Side-chain edits in a minibinder against a MalT-like TPR protein

The starting design is a helical minibinder of 64 residues that rests its first and third helices on a MalT-like TPR region domain-containing protein from a Chloroflexota bacterium. All structures here are computed, so every effect on binding is a prediction rather than a measurement.

Target sequence: MLEATINATLSSSTATPEMRLIAGSGLALISEQQSRGTSAQAQYAAMQIAQHTFAAFISGDRVLGLLAHTMGSLDQATGHFEDALAFCRKAGYRPELAWTCCDYADMLRERDADGDRAKATSLLDESLAISSELGMRPLMERVLSRREILGA

Starting design: SKMSKVLKKITTLIQRHEGGSKEGMMKKVKKEVLKEFPDLTEEELEQFEIYYKMAYDMYKSQYE

Folding the sequences together gives this model.
């Protein structure tokens, strides 16, 4: 139901830019959770308008980071995740900040350049601190799983 | 834009209301939105409902 509505919105010639932003953000998050195939490159191009935005409790920069990560464009993903962190910290969007930390840590673990493992551990610690304080159980469980993978 | 303001209002209202059903809260949110934006078209109201459902689900998923 939600996915079909999202796809109809993304295909509609009459959808407003705001609806396209929100639908694209929802599709990217659903695809990651369900491991469903969509063209990350097409979504990434369509979502450029979402830079430095926040709608429906989601940072557009986090969505762009996730899409770039899926495309294997790890340097682009880094830039987007850094933008999402800065945006969420300045604005005080603590739940989205915690999710961004976790997603960014996943990307850094895959990139595995000098310093990435230490930074990923630090991000997971921040994510766990926020999610524990706010009672965000789905994220807490995800973070603890990621810490086990890193051997933290 | 008008729809950007509508979407921001929906987000604010969801955060301020705890408990209740998704459909019950949608009725209340829709009433408040129409007070501020009485000229919403049928297409804009359909977009409101789509956005509301997505925002509600996203908000709740952070804690459930």
């Amino acid at each position: 139901m939600l996915e079909a509505t999202i796809n109809a919105t993304l295909s509609s010639s009459t959808a407003t830019p705001e609806m396209r932003l929100i639908a694209g953000s929802g599709l990217a998050l659903i695809s990651e959770q369900q491991s469903r195939g969509t063209s990350a490159q097409a979504q990434y191009a369509a979502m450029q308008i979402a830079q430095h935005t926040f709608a429906a409790f989601i940072s557009g920069d986090r969505v762009l980071g996730l899409l770039a990560h899926t495309m294997g464009s790890l340097d682009q993903a880094t830039g987007h995740f850094e933008d999402a962190l800065a945006f969420c910290r300045k604005a005080g969007y603590r739940p989205e900040l915690a999710w961004t930390c976790c997603d960014y840590a996943d990307m850094l673990r895959e990139r595995d350049a000098d310093g990435d493992r230490a930074k990923a551990t630090s991000l997971l610690d921040e994510s766990l601190a926020i999610s524990s304080e706010l009672g965000m159980r789905p994220l807490m469980e995800r973070v603890l799983s990621r810490r086990e993978i890193l051997g933290a | 834009s008008k729809m950007s303001k509508v979407l921001k209002k929906i987000t604010t209202l969801i955060q301020r209301h705890e408990g209740g059903s998704k459909e019950g809260m949608m009725k209340k949110v829709k009433k408040e939105v129409l007070k501020e934006f009485p000229d919403l078209t049928e297409e804009e109201l359909e977009q409101f409902e789509i956005y509301y459902k997505m925002a509600y689900d996203m908000y709740k998923s952070q804690y459930e």

From binder helix 1, T11, I14 and Q15 gather around F57 in a target loop. Along helix 3, Q47, I50 and Y51 meet target M19, with Y51 also touching target I22 and A56 and hydrogen-bonding to the A56 backbone. Binder M54 lies against target L2, I22 and A23. Further along, binder A55, M58, Y59 and Y63 meet target A56, I58, F57 and M136, respectively. Edits always name binder residues, and each mutant is compared with the parent sequence, the best design up to that point.

Mutant 1. I14->V + E43->D + Q62->S + E64->R. I14 rests on target F57, while E43 grazes target T14, Q62 the region around target P95 and W99, and E64 target P138. The bottom line is poorer predicted binding. The mutant has no reliable pose, so its contacts cannot be read. Shortening I14 may uncover part of the F57 ring, but any of the four edits could be responsible.

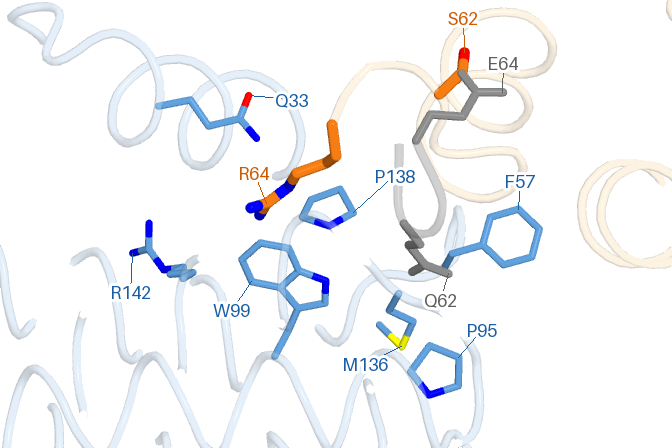
Q62->S and E64->R, overlaid on the parent's pose near target P95, W99 and P138, with old side chains gray, new ones orange and target residues blue, as in every close-up. These views use one predicted model apiece and draw its polar contacts as dashes; the text counts only contacts that most of the models share.

Mutant 2. Q47->L + M54->I. In helix 3, Q47 touches target M19, and M54 touches target L2, I22 and A23. Placed in the parent sequence, the pair shifts predicted binding unfavorably. No dependable pose emerges. Isoleucine branches next to the backbone and may fit where methionine sat only awkwardly, though the loss of the Q47 amide could matter as much.

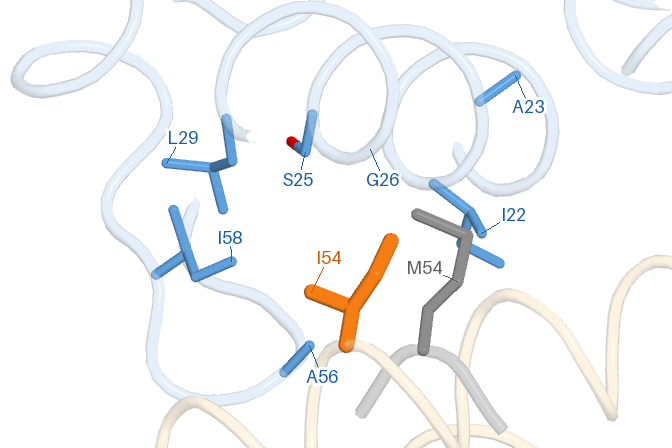
M54->I beside target I22, A23 and A56.

Mutant 3. Q15->F + M54->Q. Q15 lies against target F57, and M54 against the nonpolar patch around target I22. Carrying these edits, the binder is expected to interact more weakly than the parent sequence, and its placement is uncertain. A polar amide at 54 is plausibly costly to bury, although the new ring at 15 may contribute.

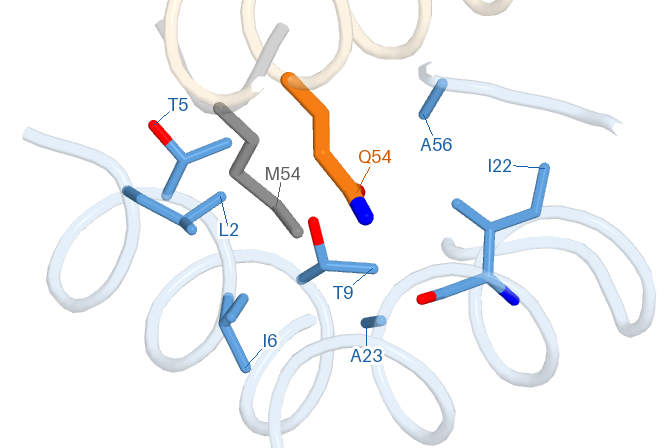
M54->Q among target I6, I22 and A23.

Mutant 4. L7->M + T41->S. L7, in helix 1, only brushes target E18 and I22, and the loop residue T41 has no lasting target contact. Predicted binding is enhanced. M7 settles against target E18 and M19, binder E46 gains contact and a hydrogen bond with target T14, and binder M54 reaches target T9. The longer, flexible methionine is the likelier cause, though it is not tested alone. Both edits enter the parent sequence.

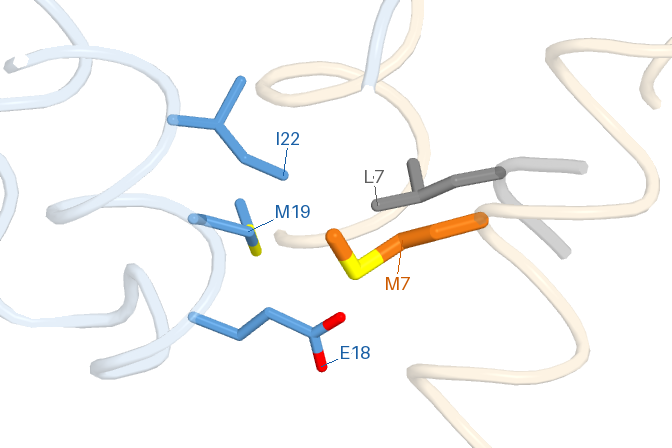
L7->M next to target E18, M19 and I22.

Mutant 5. Q47->S + Y63->H. Q47 now hydrogen-bonds to the backbone of target T14 and touches target T16 and M19. Y63, at the end of helix 3, leans on target M136. With these edits in place, the binder is predicted to bind far worse, and no clear pose is found. Serine is probably too short for the backbone bond, and histidine offers M136 a smaller, more polar ring.

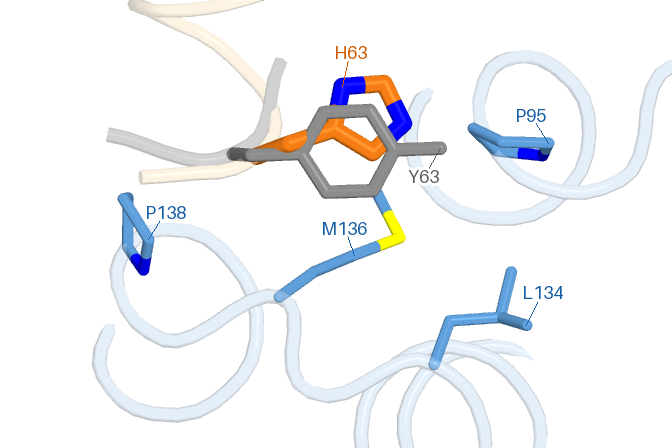
Y63->H near target P95, L134 and M136.

Mutant 6. M54->Q + E64->R. M54 covers target T9, I22 and A23, while the terminal E64 skims target P138. The result is much poorer predicted binding, without a trustworthy pose. Glutamine at 54 has now fared badly with different partners, suggesting that the site prefers a nonpolar residue, but E64->R also appears in an earlier losing mutant.

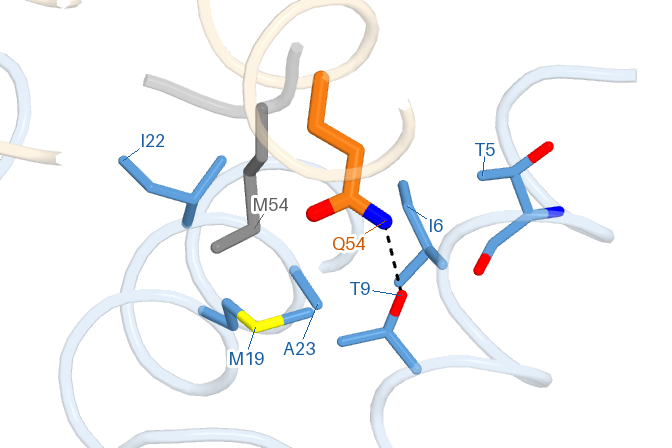
M54->Q facing target T9, I22 and A23.

Mutant 7. Q15->W + I50->Y. Q15 touches target F57, and I50 sits against target T9. Introduced into the parent sequence, these edits move modelled binding sharply downward. The binder finds no settled position. Both bring in large aromatic rings, and either may crowd its site.

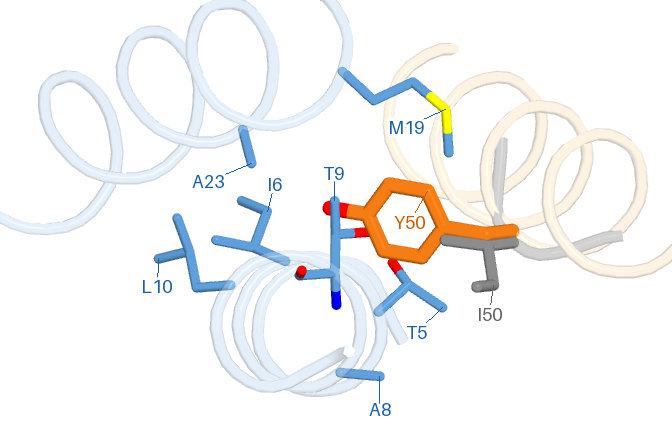
I50->Y, overlaid on the parent's pose near target I6, T9 and M19.

Mutant 8. Q15->M + K22->F + E43->Q + A55->D. Q15 lies on target F57, while binder K22 (helix 2), E43 and A55 make only glancing contact with target T5, T14 and F57, respectively. The computed interaction is far weaker than that of the parent sequence, and the pose is unresolved. Aspartate at 55 is a reasonable suspect because it puts a charge beside a nonpolar loop, but the edits cannot be separated.

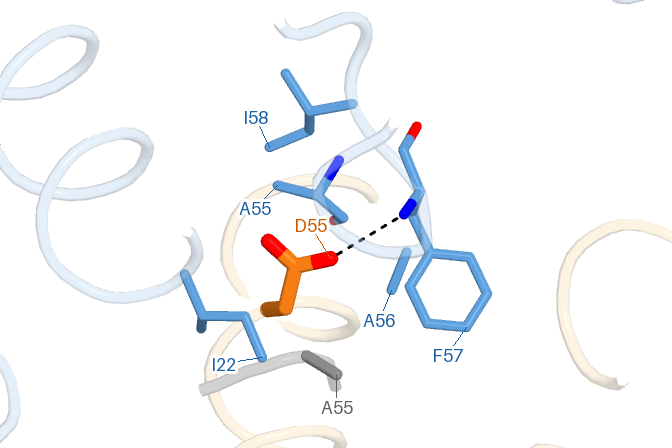
Binder A55->D beside target A56, F57 and I58.

Mutant 9. I50->N + E64->L. I50 contacts target T9, and E64 is at the fringe of target P138. Predicted binding is greatly diminished. N50 merely grazes target M19, and L64 stays peripheral. Binder Y51 gains target I22, but binder M7 and Q47 both lose M19, and Q47 loses its backbone hydrogen bond. Asparagine seems to give up nonpolar contact without reaching a polar partner.

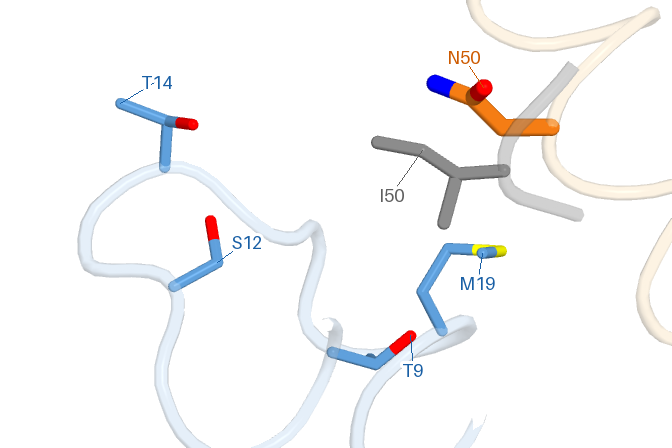
I50->N near target T9, S12, T14 and M19.

Mutant 10. I50->V + Y63->W. The old residues rest on target T9 and M136, respectively. With this pair, the binder is expected to bind much worse. V50 moves to target M19, and W63 spans target L134 and M136. Binder Y51 trades target A56 for I22, and binder E46 loses both its contact and its hydrogen bond with target T14. The larger ring's extra contact apparently does not make up for the loosening at T14.

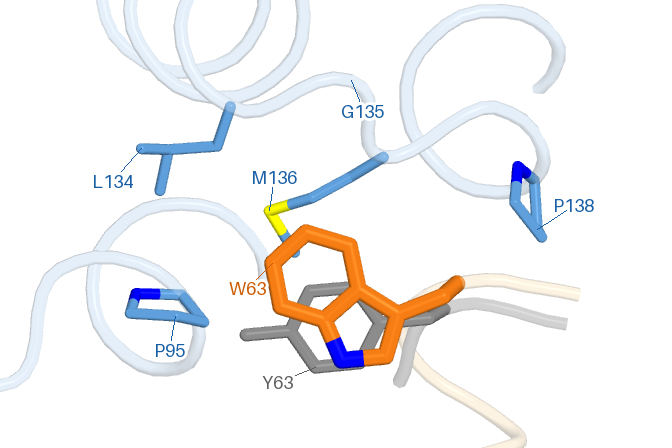
Y63->W against target L134 and M136.

Mutant 11. I50->E + M54->L. These residues sit one turn apart in helix 3, both touching target T9, with M54 also on target I22 and A23. On balance, predicted binding improves. E50 hydrogen-bonds to target S12 and T14, and L54 keeps I22 and A23 while exchanging T9 for target T5 and I6. Binder Y51 shifts from target A56 to I22. Glutamate appears long enough to reach the polar loop while leucine fills the neighboring nonpolar patch. The credit is shared, and both edits join the parent sequence.

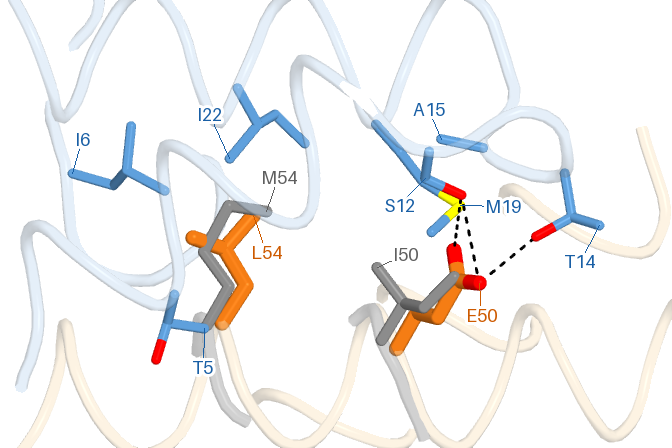
I50->E and M54->L with target T5, I6, S12, T14 and I22.

Mutant 12. Q47->E + L54->I. Q47 bonds to the target T14 backbone and touches target M19, while L54 contacts target T5, I6, I22 and A23. In the parent sequence, these edits shift predicted binding strongly for the worse, leaving no credible pose. Glutamate cannot donate a hydrogen bond as glutamine can, and it adds charge near binder E46 and E50. Isoleucine's branching may also misfit, but it is again paired with an edit at 47.

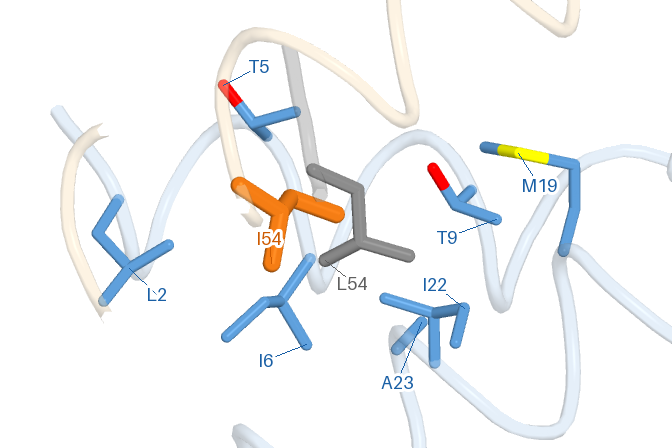
L54->I among target T5, I6, I22 and A23.

Mutant 13. T11->S + E50->Q + L54->M + Y63->R. T11 touches target F57, E50 bonds to target S12 and T14, L54 fills the patch around target I6 and I22, and Y63 lies on target P95 and M136. This binder's modelled interaction falls far below that of the parent sequence. S11 keeps F57, and Q50 keeps both hydrogen bonds while adding target M19. M54 swaps target T5 and I6 for M19, and R63 only skims its surroundings. Binder E46 and Y51 lose their packing on target T14 and M19, respectively. Lost packing, or the missing charge at 50, may explain the drop.

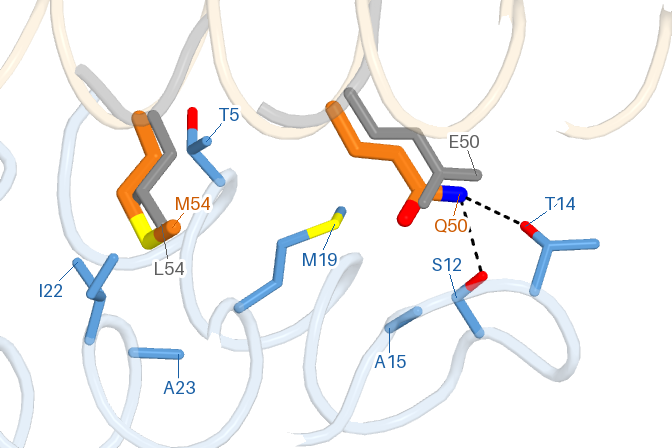
L54->M and E50->Q near target S12, T14, M19 and I22.

Mutant 14. T11->A + E50->K + Y51->I + K53->D. T11 contacts target F57, E50 bonds to target S12 and T14, Y51 covers target M19 and I22, and K53 brushes target T5. Predicted binding is severely reduced, and the binder cannot be placed reliably. Lysine cannot accept hydrogen bonds from the loop's hydroxyls, and isoleucine lacks tyrosine's broad ring, so several losses may combine.

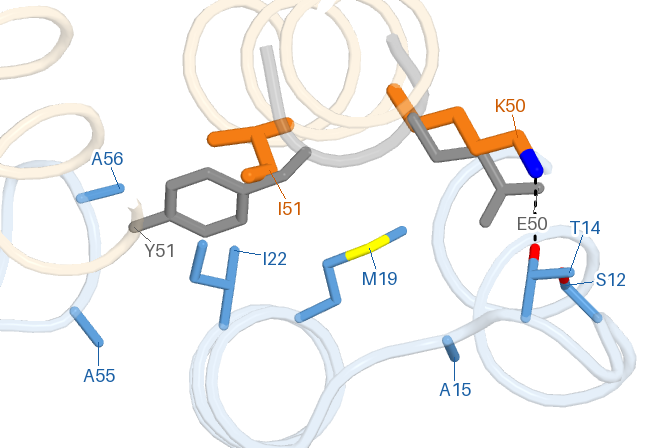
E50->K and Y51->I near target S12, T14, M19 and I22.

Mutant 15. T12->A + Q15->E + E18->G + M58->I. Binder T12 and E18 have no persistent target contact, Q15 touches target F57, and M58 reaches target L2, I22, A56 and I58. With these edits in place, the binder is predicted to bind better. A12 and G18 stay clear of the target, E15 keeps F57, and the new isoleucine touches just target A56 and I58. Binder Y51 returns from target I22 to A56, and binder Q47 loses target M19. These contacts do not explain the gain. All four edits pass into the parent sequence.

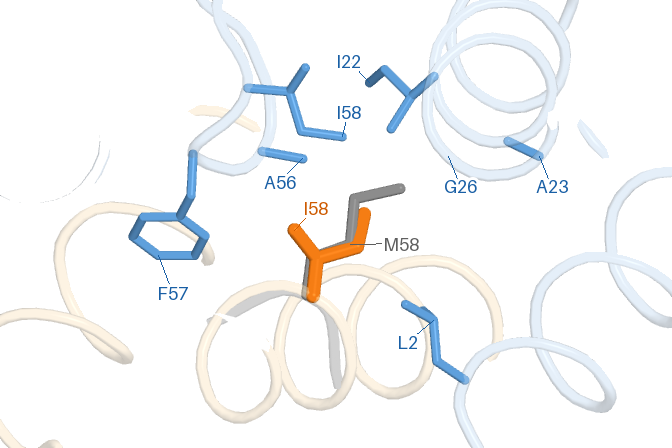
Binder M58->I beside target I22, A56 and I58.

Mutant 16. A55->F + D57->I. Binder A55 lightly touches target A56 and F57, while D57 contacts target L2 and hydrogen-bonds to target T5. The outcome is far poorer predicted binding, with no well-defined pose. Isoleucine cannot make the bond to T5, and phenylalanine may be too large for the space beside the loop.

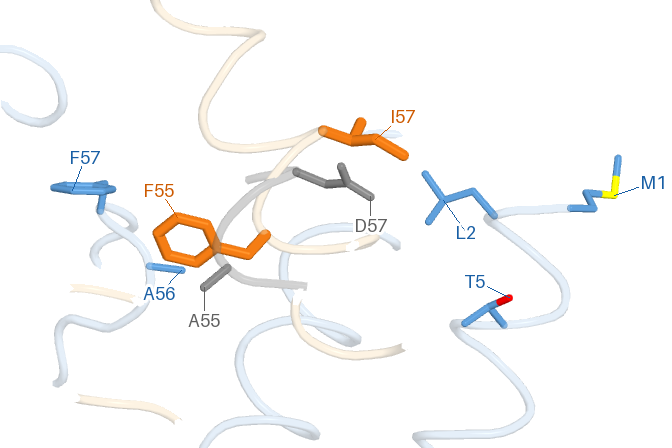
Binder D57->I and A55->F near target L2, T5, A56 and F57.

The best design overall is mutant 15, which also carries the edits of mutants 4 and 11. It is predicted to bind far better than the starting design, with a well-defined modelled interface.

Final design: SKMSKVMKKITALIERHGGGSKEGMMKKVKKEVLKEFPDLSEEELEQFEEYYKLAYDIYKSQYE

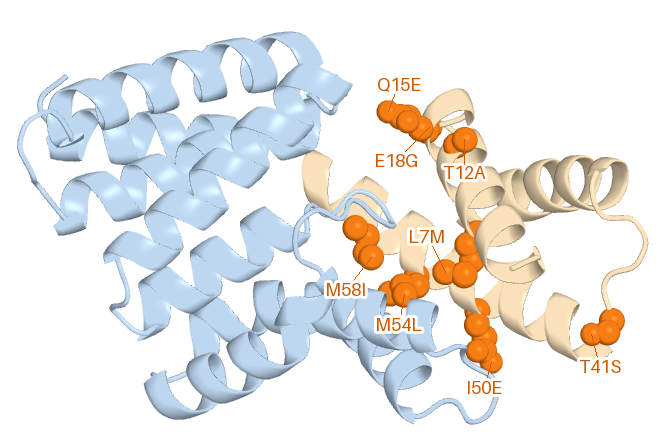
The whole final complex, with the target pale blue, the binder pale orange and side chains that differ from the start shown as orange spheres.

The predictions favor a nonpolar center with polar anchors around it. At the center, binder L54 covers target T5, I6, I22 and A23, Y51 spans target M19 and A56, M7 meets target E18 and M19, and I58 meets target A56 and I58. Binder T11, I14, E15 and Y59 surround target F57, and the Y63 ring rests on target P95 and M136.

The favored anchors are glutamate at binder 50 for target S12 and T14, glutamine at 47 for the T14 backbone, and aspartate at 57 for target T5. Binder S4 also hydrogen-bonds to target E18, and Q62 to target E96 and the F57 backbone.

The predictions argue against glutamine or isoleucine at binder 54, large nonpolar residues at 15, charge or bulk at 55, and the tested replacements for Q47 and Y63. At 50, only glutamate appears in an improved mutant. Every mutant combines several edits, so these preferences are inferences from combinations.